A tryptophan in one of the helices of the target, a HAD family hydrolase from Actinomycetota, offered a broad aromatic face to an approaching protein. Near it lay a proline, a glycine-rich loop and several charged side chains. The binder was a helical miniprotein of 74 residues. All structures and effects on binding described here came from computation, and none was checked by experiment.

Target sequence: MSQARSGVLIDLDGTLVDSVYLHVIAWQEALQRHGHTVPTADVHSAVGMGSDRLVPWLVGGTVPDAEAVSSEHTARFLELVDRARETRGATALLEDLRRRGVAHVVASSASGEESTALIEALGTEPPVIDSEAVSASKPAPDLLLAGCEQLEIAPERAVLVGDSPWDAEAAQRVGIGMIGVRTGGFSDELLFRHGARDVVPDPRALIGRL

Starting binder sequence: SLEEIVEEAKELLRKGDKDAARKEAEVLLEAVADGKITKGEAFYIFFDVLEDAEIPDEVKRAFRDALKKALGFQ

Predicted starting complex, target first:
């Protein structure tokens, strides 16, 4: 007899796959090729946001070529993604959740092509929901709500594991508790400021604890 | 409503300069602190501002920079 269900939502880029700085390189190149000079540190600060929001956020003005920049980013990222490795403990955490029967889904804001490549780099096949399932990207909570729907749990029964302030903002908006990981290169202070409830070094720290 | 707040912000920014942009950002951030709007709603307002063709790019950037700094990305 089912009572209240709990479950885990897990971000892909920066959380399970060490891909944030590959995205940074791909975005910087795409922006530069389209005439937008953006400091690389600023690009990093925006990784985790959906591409439709990232480009206007970084450029700050009228961006008639935003879709072309996003397409260029995807092409550049796909040339780099085979360099990506799992974050410390990522596949072990996924196996731990599977073995213990903990409901979980990987929530990817990446395009279908990027998500496929990232899952291949991860080397295991967890349940995944990606950006094609939703109409609004981070920091909007839509992907997280879709994950809760797939797991058939209420948002207050879910925990998000994520690496970016954009994950934290999305989770906070709908009452999902977030545990941050440092593997995206964002500071503890920034993650807490945007709503993380706890911060751990990497997915290995969460094995047996979710 | 949020749509009314957005249109009022746009009207001010269309007629304003960089100082008006910074002041409008402060107004929105105070509204977030007071619980009158959420941070997510402030992001929505910013992205809707970016789509407005009548707001000069320099005003949009000043607005973005003020919000960015207050959100801890400095």
């Amino acid at each position: 007899m089912s009572q209240a269900r709990s479950g885990v939502l897990i971000d892909l880029d920066g959380t399970l796959v060490d891909s944030v700085y590959l995205h940074v390189i791909a975005w910087q190149e795409a922006l530069q090729r389209h005439g937008h000079t953006v400091p690389t540190a600023d690009v990093h600060s925006a990784v985790g946001m959906g591409s439709d929001r990232l480009v206007p956020w970084l450029v700050g003005g009228t961006v008639p070529d935003a879709e072309a920049v996003s397409s260029e980013h995807t092409a550049r990222f796909l040339e780099l993604v085979d360099r990506a490795r799992e974050t410390r403990g990522a596949t072990a955490l996924l196996e731990d959740l599977r073995r213990r029967g903990v409901a979980h889904v990987v929530a990817s804001s990446a395009s279908g092509e990027e998500s496929t490549a990232l899952i291949e780099a991860l080397g295991t096949e967890p349940p995944v929901i990606d950006s094609e399932a939703v109409s609004a990207s981070k920091p909007a909570p839509d992907l997280l709500l879709a994950g809760c729907e797939q797991l058939e749990i209420a948002p207050e029964r879910a925990v998000l594991v994520g690496d970016s302030p954009w994950d934290a903002e999305a989770a906070q908006r709908v009452g999902i508790g977030m545990i941050g990981v440092r593997t995206g290169g964002f500071s503890d202070e920034l993650l807490f400021r945007h709503g993380a409830r706890d911060v751990v070094p990497d997915p290995r720290a969460l094995i047996g604890r979710l | 409503s949020l749509e009314e707040i957005v249109e009022e912000a746009k009207e001010l920014l269309r007629k304003g300069d960089k100082d008006a942009a910074r002041k409008e950002a402060e107004v929105l951030l105070e509204a977030v602190a007071d619980g009158k709007i959420t941070k997510g709603e402030a992001f929505y307002i910013f992205f809707d501002v970016l789509e407005d063709a009548e707001i000069p790019d320099e005003v949009k950037r000043a607005f973005r920079d003020a919000l960015k700094k207050a959100l801890g990305f400095q």

The binder met the target mainly through its third and fourth helices. Helix 3 laid Phe43, Phe46, Phe47 and Leu50 across a surface that included the target's Trp57, Pro56 and Trp166. Helix 4 supplied hydrogen bonds and a salt bridge, and Phe73 in the tail rested among the target's Pro165, Trp166, Leu190 and His194. Each variant was built from, and compared with, the best design so far.

## Variant 1: positions 47 and 60

F47M/K60F was predicted to diminish binding sharply. The binder's Phe47 had lain against the target's Arg53 and Trp57; methionine kept Arg53 but exchanged Trp57 for Pro139. Phenylalanine at binder position 60 rested on the target's glycines but could not replace the lysine's hydrogen bond to Thr62. The salt bridge from binder Lys39 to target Glu169 also disappeared. These polar losses may have mattered, although neither substitution could be blamed individually.

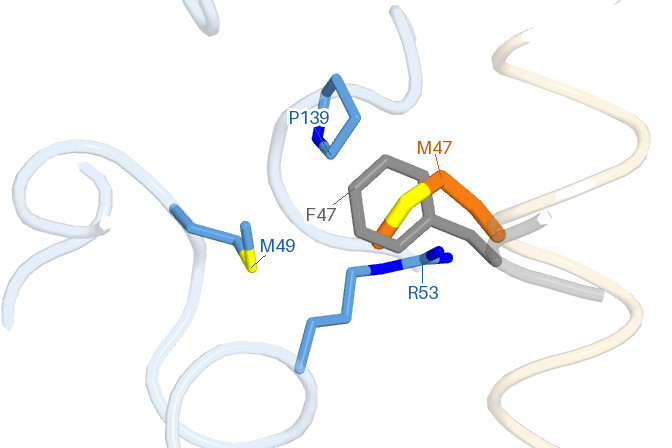
F47M beside target Met49, Arg53 and Pro139, with the old binder overlaid on the new pose, the old side chain gray, the new one orange and target residues blue. Here and below, any dashes link polar atoms that lie close in one sampled model; the text follows the consensus of the predictions, so the two can differ.

## Variant 2: positions 47, 61, 64 and 73

F47W/R61M/R64H/F73L brought a steep fall in predicted binding. The complex could not be modeled reliably, so its contacts offered no explanation. One possible cost was the replacement of binder Arg64, whose long side chain had reached the backbone of the target's Trp57 and Leu58.

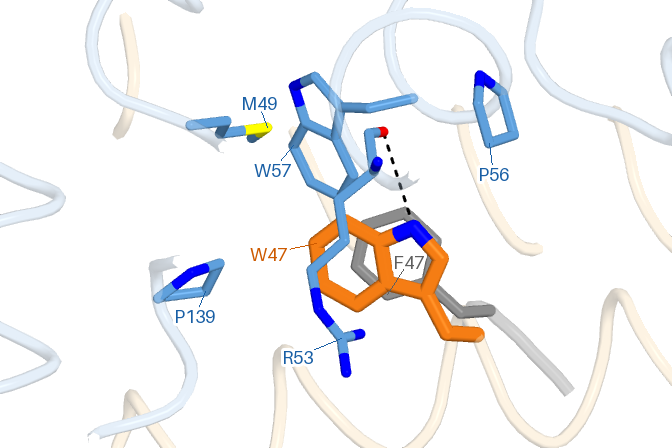
F47W with target Arg53, Pro56 and Trp57.

## Variant 3: positions 47, 50, 61 and 68

F47Y/L50Y/R61P/K68R was also expected to diminish binding greatly. The binder's Tyr47 hydrogen-bonded to the backbone of target Arg53, its Tyr50 reached the target's glycine-rich loop, and its Arg68 preserved the salt bridge to target Asp42. Helix 4, however, lost its hold on target His194 and the bond from binder Lys60 to target Thr62. Proline lacks the amide hydrogen that a helix relies on, so R61P may have disturbed this segment.

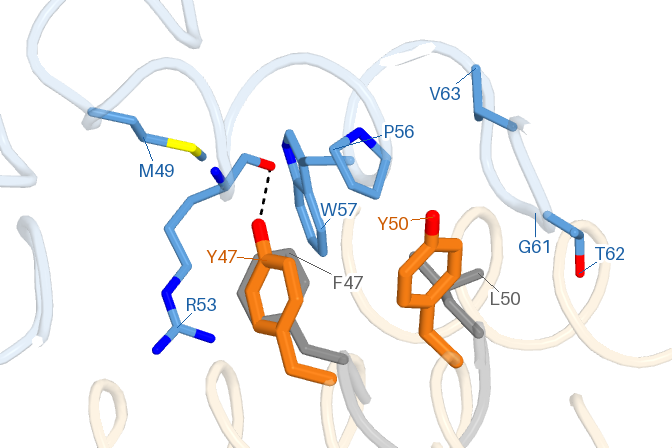
F47Y and L50Y with target Arg53, Pro56, Gly61 and Thr62.

## Variant 4: positions 41 and 50

E41D/L50H was predicted to boost binding. The binder's Glu41 had made no lasting contact, whereas the shorter aspartate formed a salt bridge with target Arg173. Histidine at binder position 50 retained the leucine's contact with target Pro56 and added a hydrogen bond to the backbone of Gly61. Glycine leaves its backbone accessible, which plausibly suited a ring able both to pack and to hydrogen-bond. Both substitutions were carried forward, their separate shares unknown.

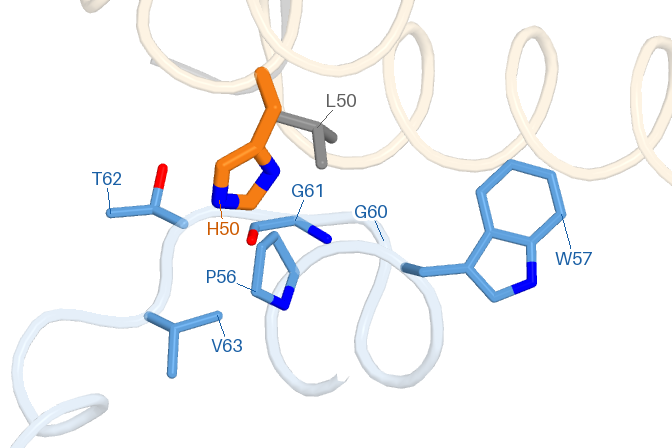
L50H with target Pro56, Gly61 and Thr62.

## Variant 5: positions 46 and 47

With F46A/F47Y, predicted binding dropped heavily, and no dependable arrangement of the complex emerged. The binder's Phe46 had covered the target's Pro56 and Trp57. Alanine would leave much of that nonpolar surface bare, a likely cost, though the neighboring tyrosine may have contributed.

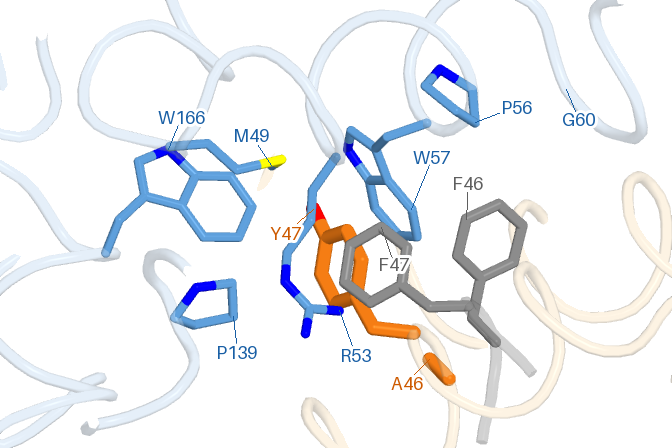
F46A and F47Y with target Arg53, Pro56 and Trp57.

## Variant 6: positions 47 and 57

F47E/D57Y was likewise predicted to diminish binding severely, leaving the binder's placement uncertain. Glutamate put a charge where binder Phe47 had touched the target's Pro56 and Pro139 as well as Arg53. Tyrosine displaced binder Asp57, which had hydrogen-bonded to both backbone and side chain of target Thr62. Either change could have been damaging.

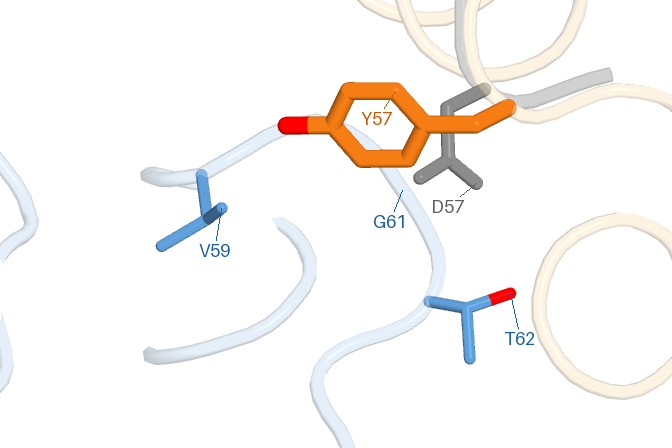
D57Y with target Val59, Gly61 and Thr62.

## Variant 7: positions 57 and 71

D57T/L71V diminished predicted binding. The binder's Thr57 still bonded to target Thr62 but lost the link to its backbone, suggesting that a carboxylate served this loop better than a single hydroxyl. Valine at binder position 71 only grazed target His194, and the backbone hydrogen bond made there by the leucine was gone.

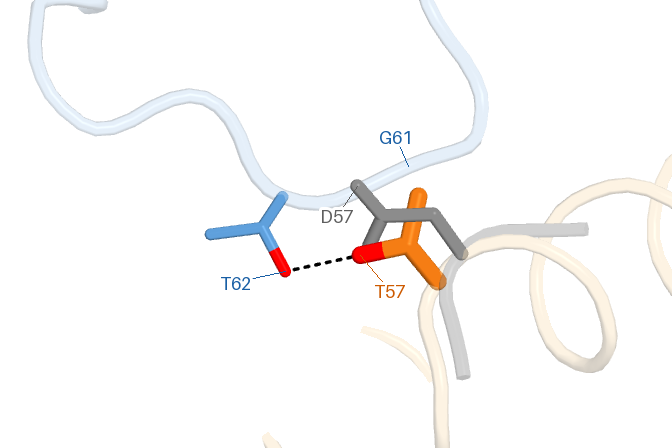
D57T with target Gly61 and Thr62.

## Variant 8: position 71

L71M left predicted binding essentially unchanged. The binder's methionine preserved the backbone hydrogen bond to target His194 and also leaned against that residue. The extra contact brought no evident advantage, and leucine was retained.

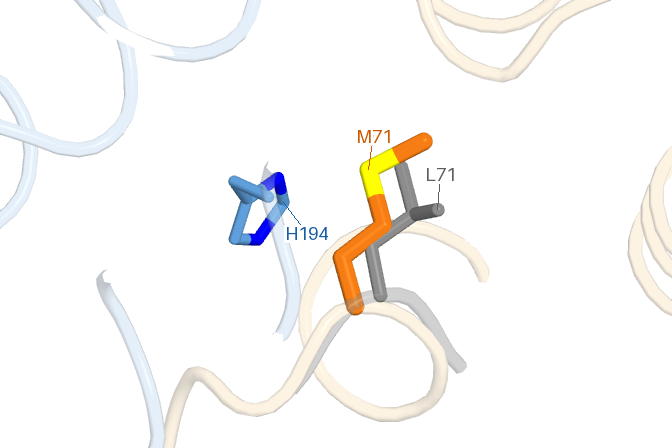
L71M with target His194.

## Variant 9: positions 46 and 61

For F46M/R61K, the prediction was a large loss of binding. The binder's Met46 reached target Trp57 but no longer Pro56, and its Lys61 did not maintain the arginine's contact with target Gly60. The salt bridge between binder Lys68 and target Asp42 broke as well. As with alanine at position 46, the result suggested that a broad ring was useful for spanning the proline and tryptophan.

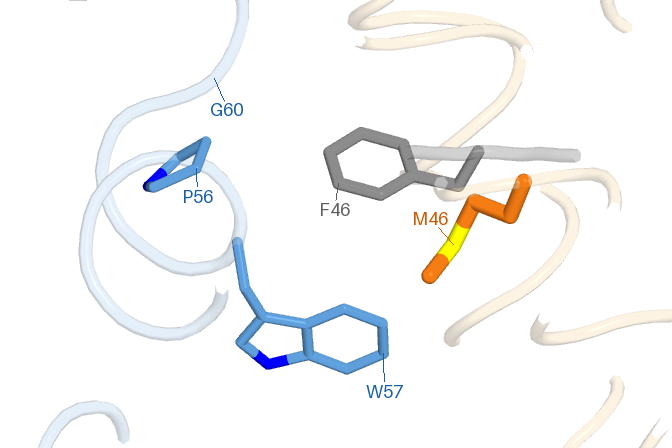
F46M with target Pro56, Trp57 and Gly60.

## Variant 10: positions 47 and 60

F47I/K60R was predicted to diminish binding substantially, and the model failed to settle on a convincing complex. The binder's Lys60 had only brushed the target's loop, while Phe47 had engaged target Arg53, Pro56 and Pro139. Isoleucine, branched close to the backbone, may have fitted that surface poorly, but there were no reliable contacts to confirm this.

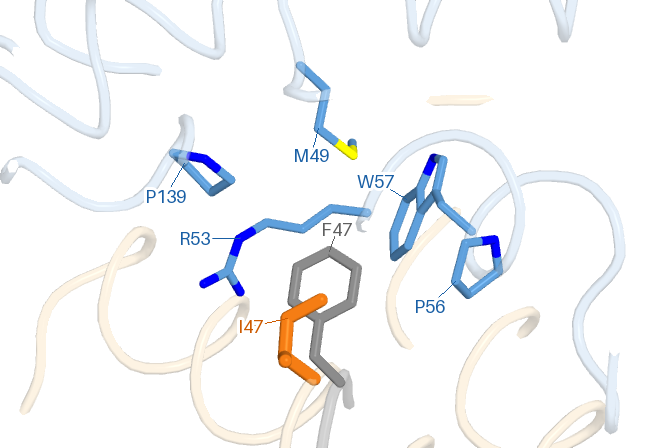
F47I with target Arg53, Pro56 and Pro139.

## Variant 11: positions 68 and 72

A marked decline in predicted binding followed K68H/G72A. The binder's His68 stayed against target Asp42 and Trp57 but formed no salt bridge, consistent with a shorter, mostly uncharged side chain. Alanine in the binder's tail, like the glycine before it, scarcely met the target. The lost charge pair was a plausible cause, although removing glycine could also have restricted the tail.

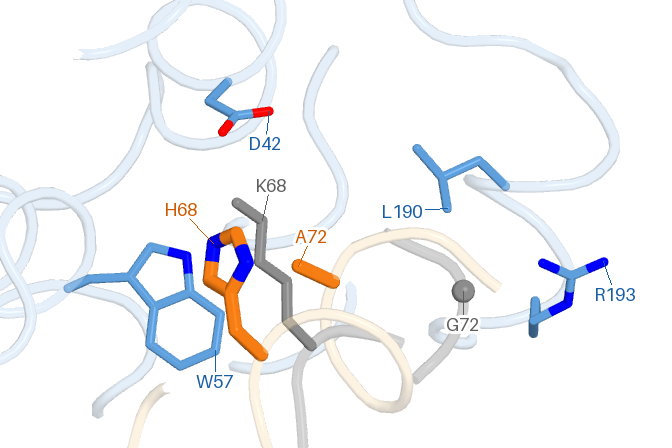
K68H and G72A with target Asp42, Trp57, Leu190 and Arg193.

## Variant 12: position 44

Y44E was predicted to boost binding. The binder's Tyr44 had found no consistent partner, whereas glutamate formed salt bridges with the target's Arg53 and Arg173. Because the substitution stood alone, the gain could be assigned to it, most likely through a negative charge placed between the arginines. Glu44 joined the best design so far.

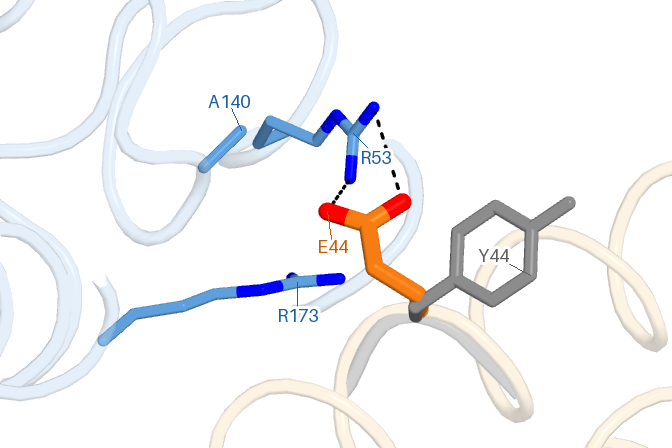
Y44E with target Arg53, Ala140 and Arg173.

## Variant 13: positions 12 and 73

L12R/F73L boosted predicted binding further, and both substitutions were kept. In the tail, leucine maintained the phenylalanine's contacts with target Trp166 and His194, gave up Pro165 and Leu190, and reached Trp57. The smaller side chain may have let the binder settle differently, since its Phe47 also regained target Trp57. Position 12, in binder helix 1, lay away from the interface, so any contribution was presumably indirect. Leu73 had also been present in variant 2, whose decline thus said little about the leucine itself.

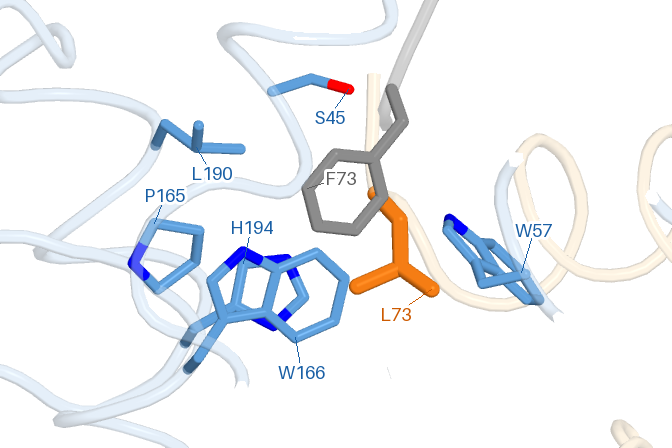
F73L with target Trp57, Pro165, Trp166, Leu190 and His194.

## Variant 14: positions 61 and 64

R61N/R64L was expected to diminish binding considerably. The binder's Asn61 gained a hydrogen bond to the backbone of target Gly61, but its Leu64 no longer engaged the target. Arginine at position 64 had rested on target Trp57 and bonded to the backbone of Trp57 and Leu58. Leucine could donate no such bonds, and their loss probably outweighed the new one.

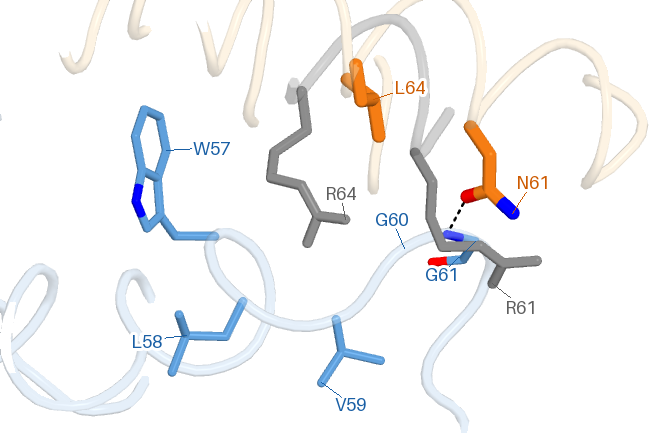
R61N and R64L with target Trp57, Leu58, Gly60 and Gly61.

## Variant 15: positions 11, 39, 47 and 71

E11R/K39Y/F47M/L71M was predicted to boost binding and was adopted in full. The binder's Tyr39 traded the lysine's salt bridge with target Glu169 for packing against Arg193 and His194. Where leucine had only skimmed target His194, binder Met71 touched Trp57, Trp166 and His194 and bonded to the last through its backbone. Binder Met47 held target Arg53 and Pro56 but released Trp57, while binder Arg11 stayed clear of the target.

No single substitution could be credited. Met47 had appeared in a much poorer variant and Met71 in a neutral one, so their value may have depended on the surrounding residues.

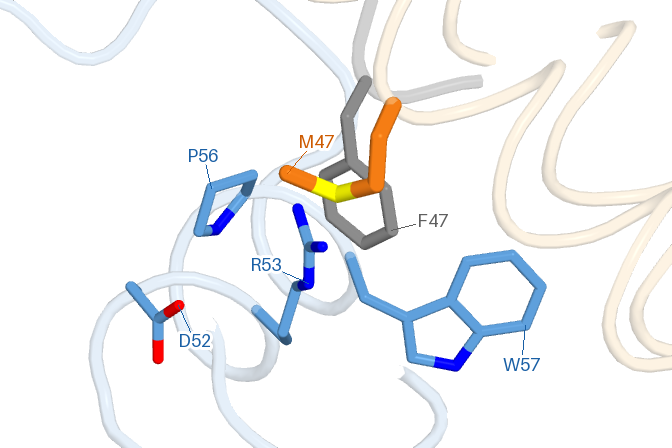
F47M with target Asp52, Arg53, Pro56 and Trp57.

## What the target favored

Variant 15 was the best design overall, with a confidently modeled interface and far stronger predicted binding than the start. It carried E11R/L12R/K39Y/E41D/Y44E/F47M/L50H/L71M/F73L.

Final binder sequence: SLEEIVEEAKRRLRKGDKDAARKEAEVLLEAVADGKITYGDAFEIFMDVHEDAEIPDEVKRAFRDALKKAMGLQ

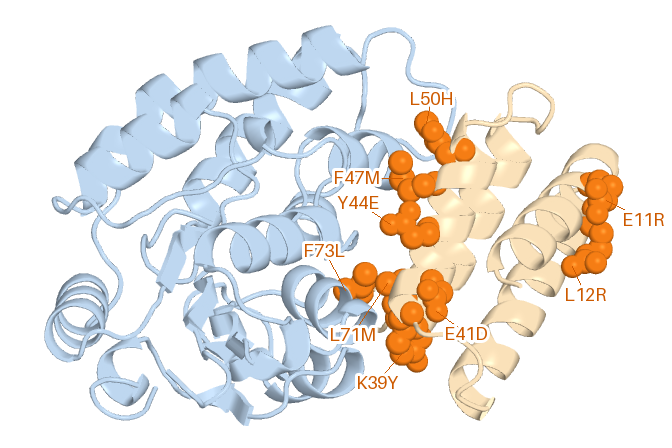
The final complex, with the target pale blue, the binder pale orange and side chains that differ from the start as orange spheres.

The predictions favored a nonpolar center over the target's Pro56, Trp57 and Trp166. The binder supplied it with phenylalanines at 43 and 46, phenylalanine or, in the final setting, methionine at 47, and methionine and leucine at 71 and 73. Tyrosine at binder position 39 was accommodated beside target Arg193 and His194.

Around that center, the models preferred matched polar groups. Acidic residues at binder positions 41 and 44 faced target Arg173 and Arg53, with Glu44 the best-supported single gain. The binder's His50, Asp57 and Arg64 hydrogen-bonded to the target's backbone between Trp57 and Thr62, and its Lys68 paired with target Asp42.

The predictions argued against shrinking the binder's Phe46, removing the hydrogen-bonding groups of Asp57 or Arg64, losing the positive charge at 68, or placing proline in helix 4. Tryptophan, tyrosine, glutamate and isoleucine at 47 appeared only in much poorer variants. All these cautions came from combined substitutions, so they marked likely risks rather than isolated effects.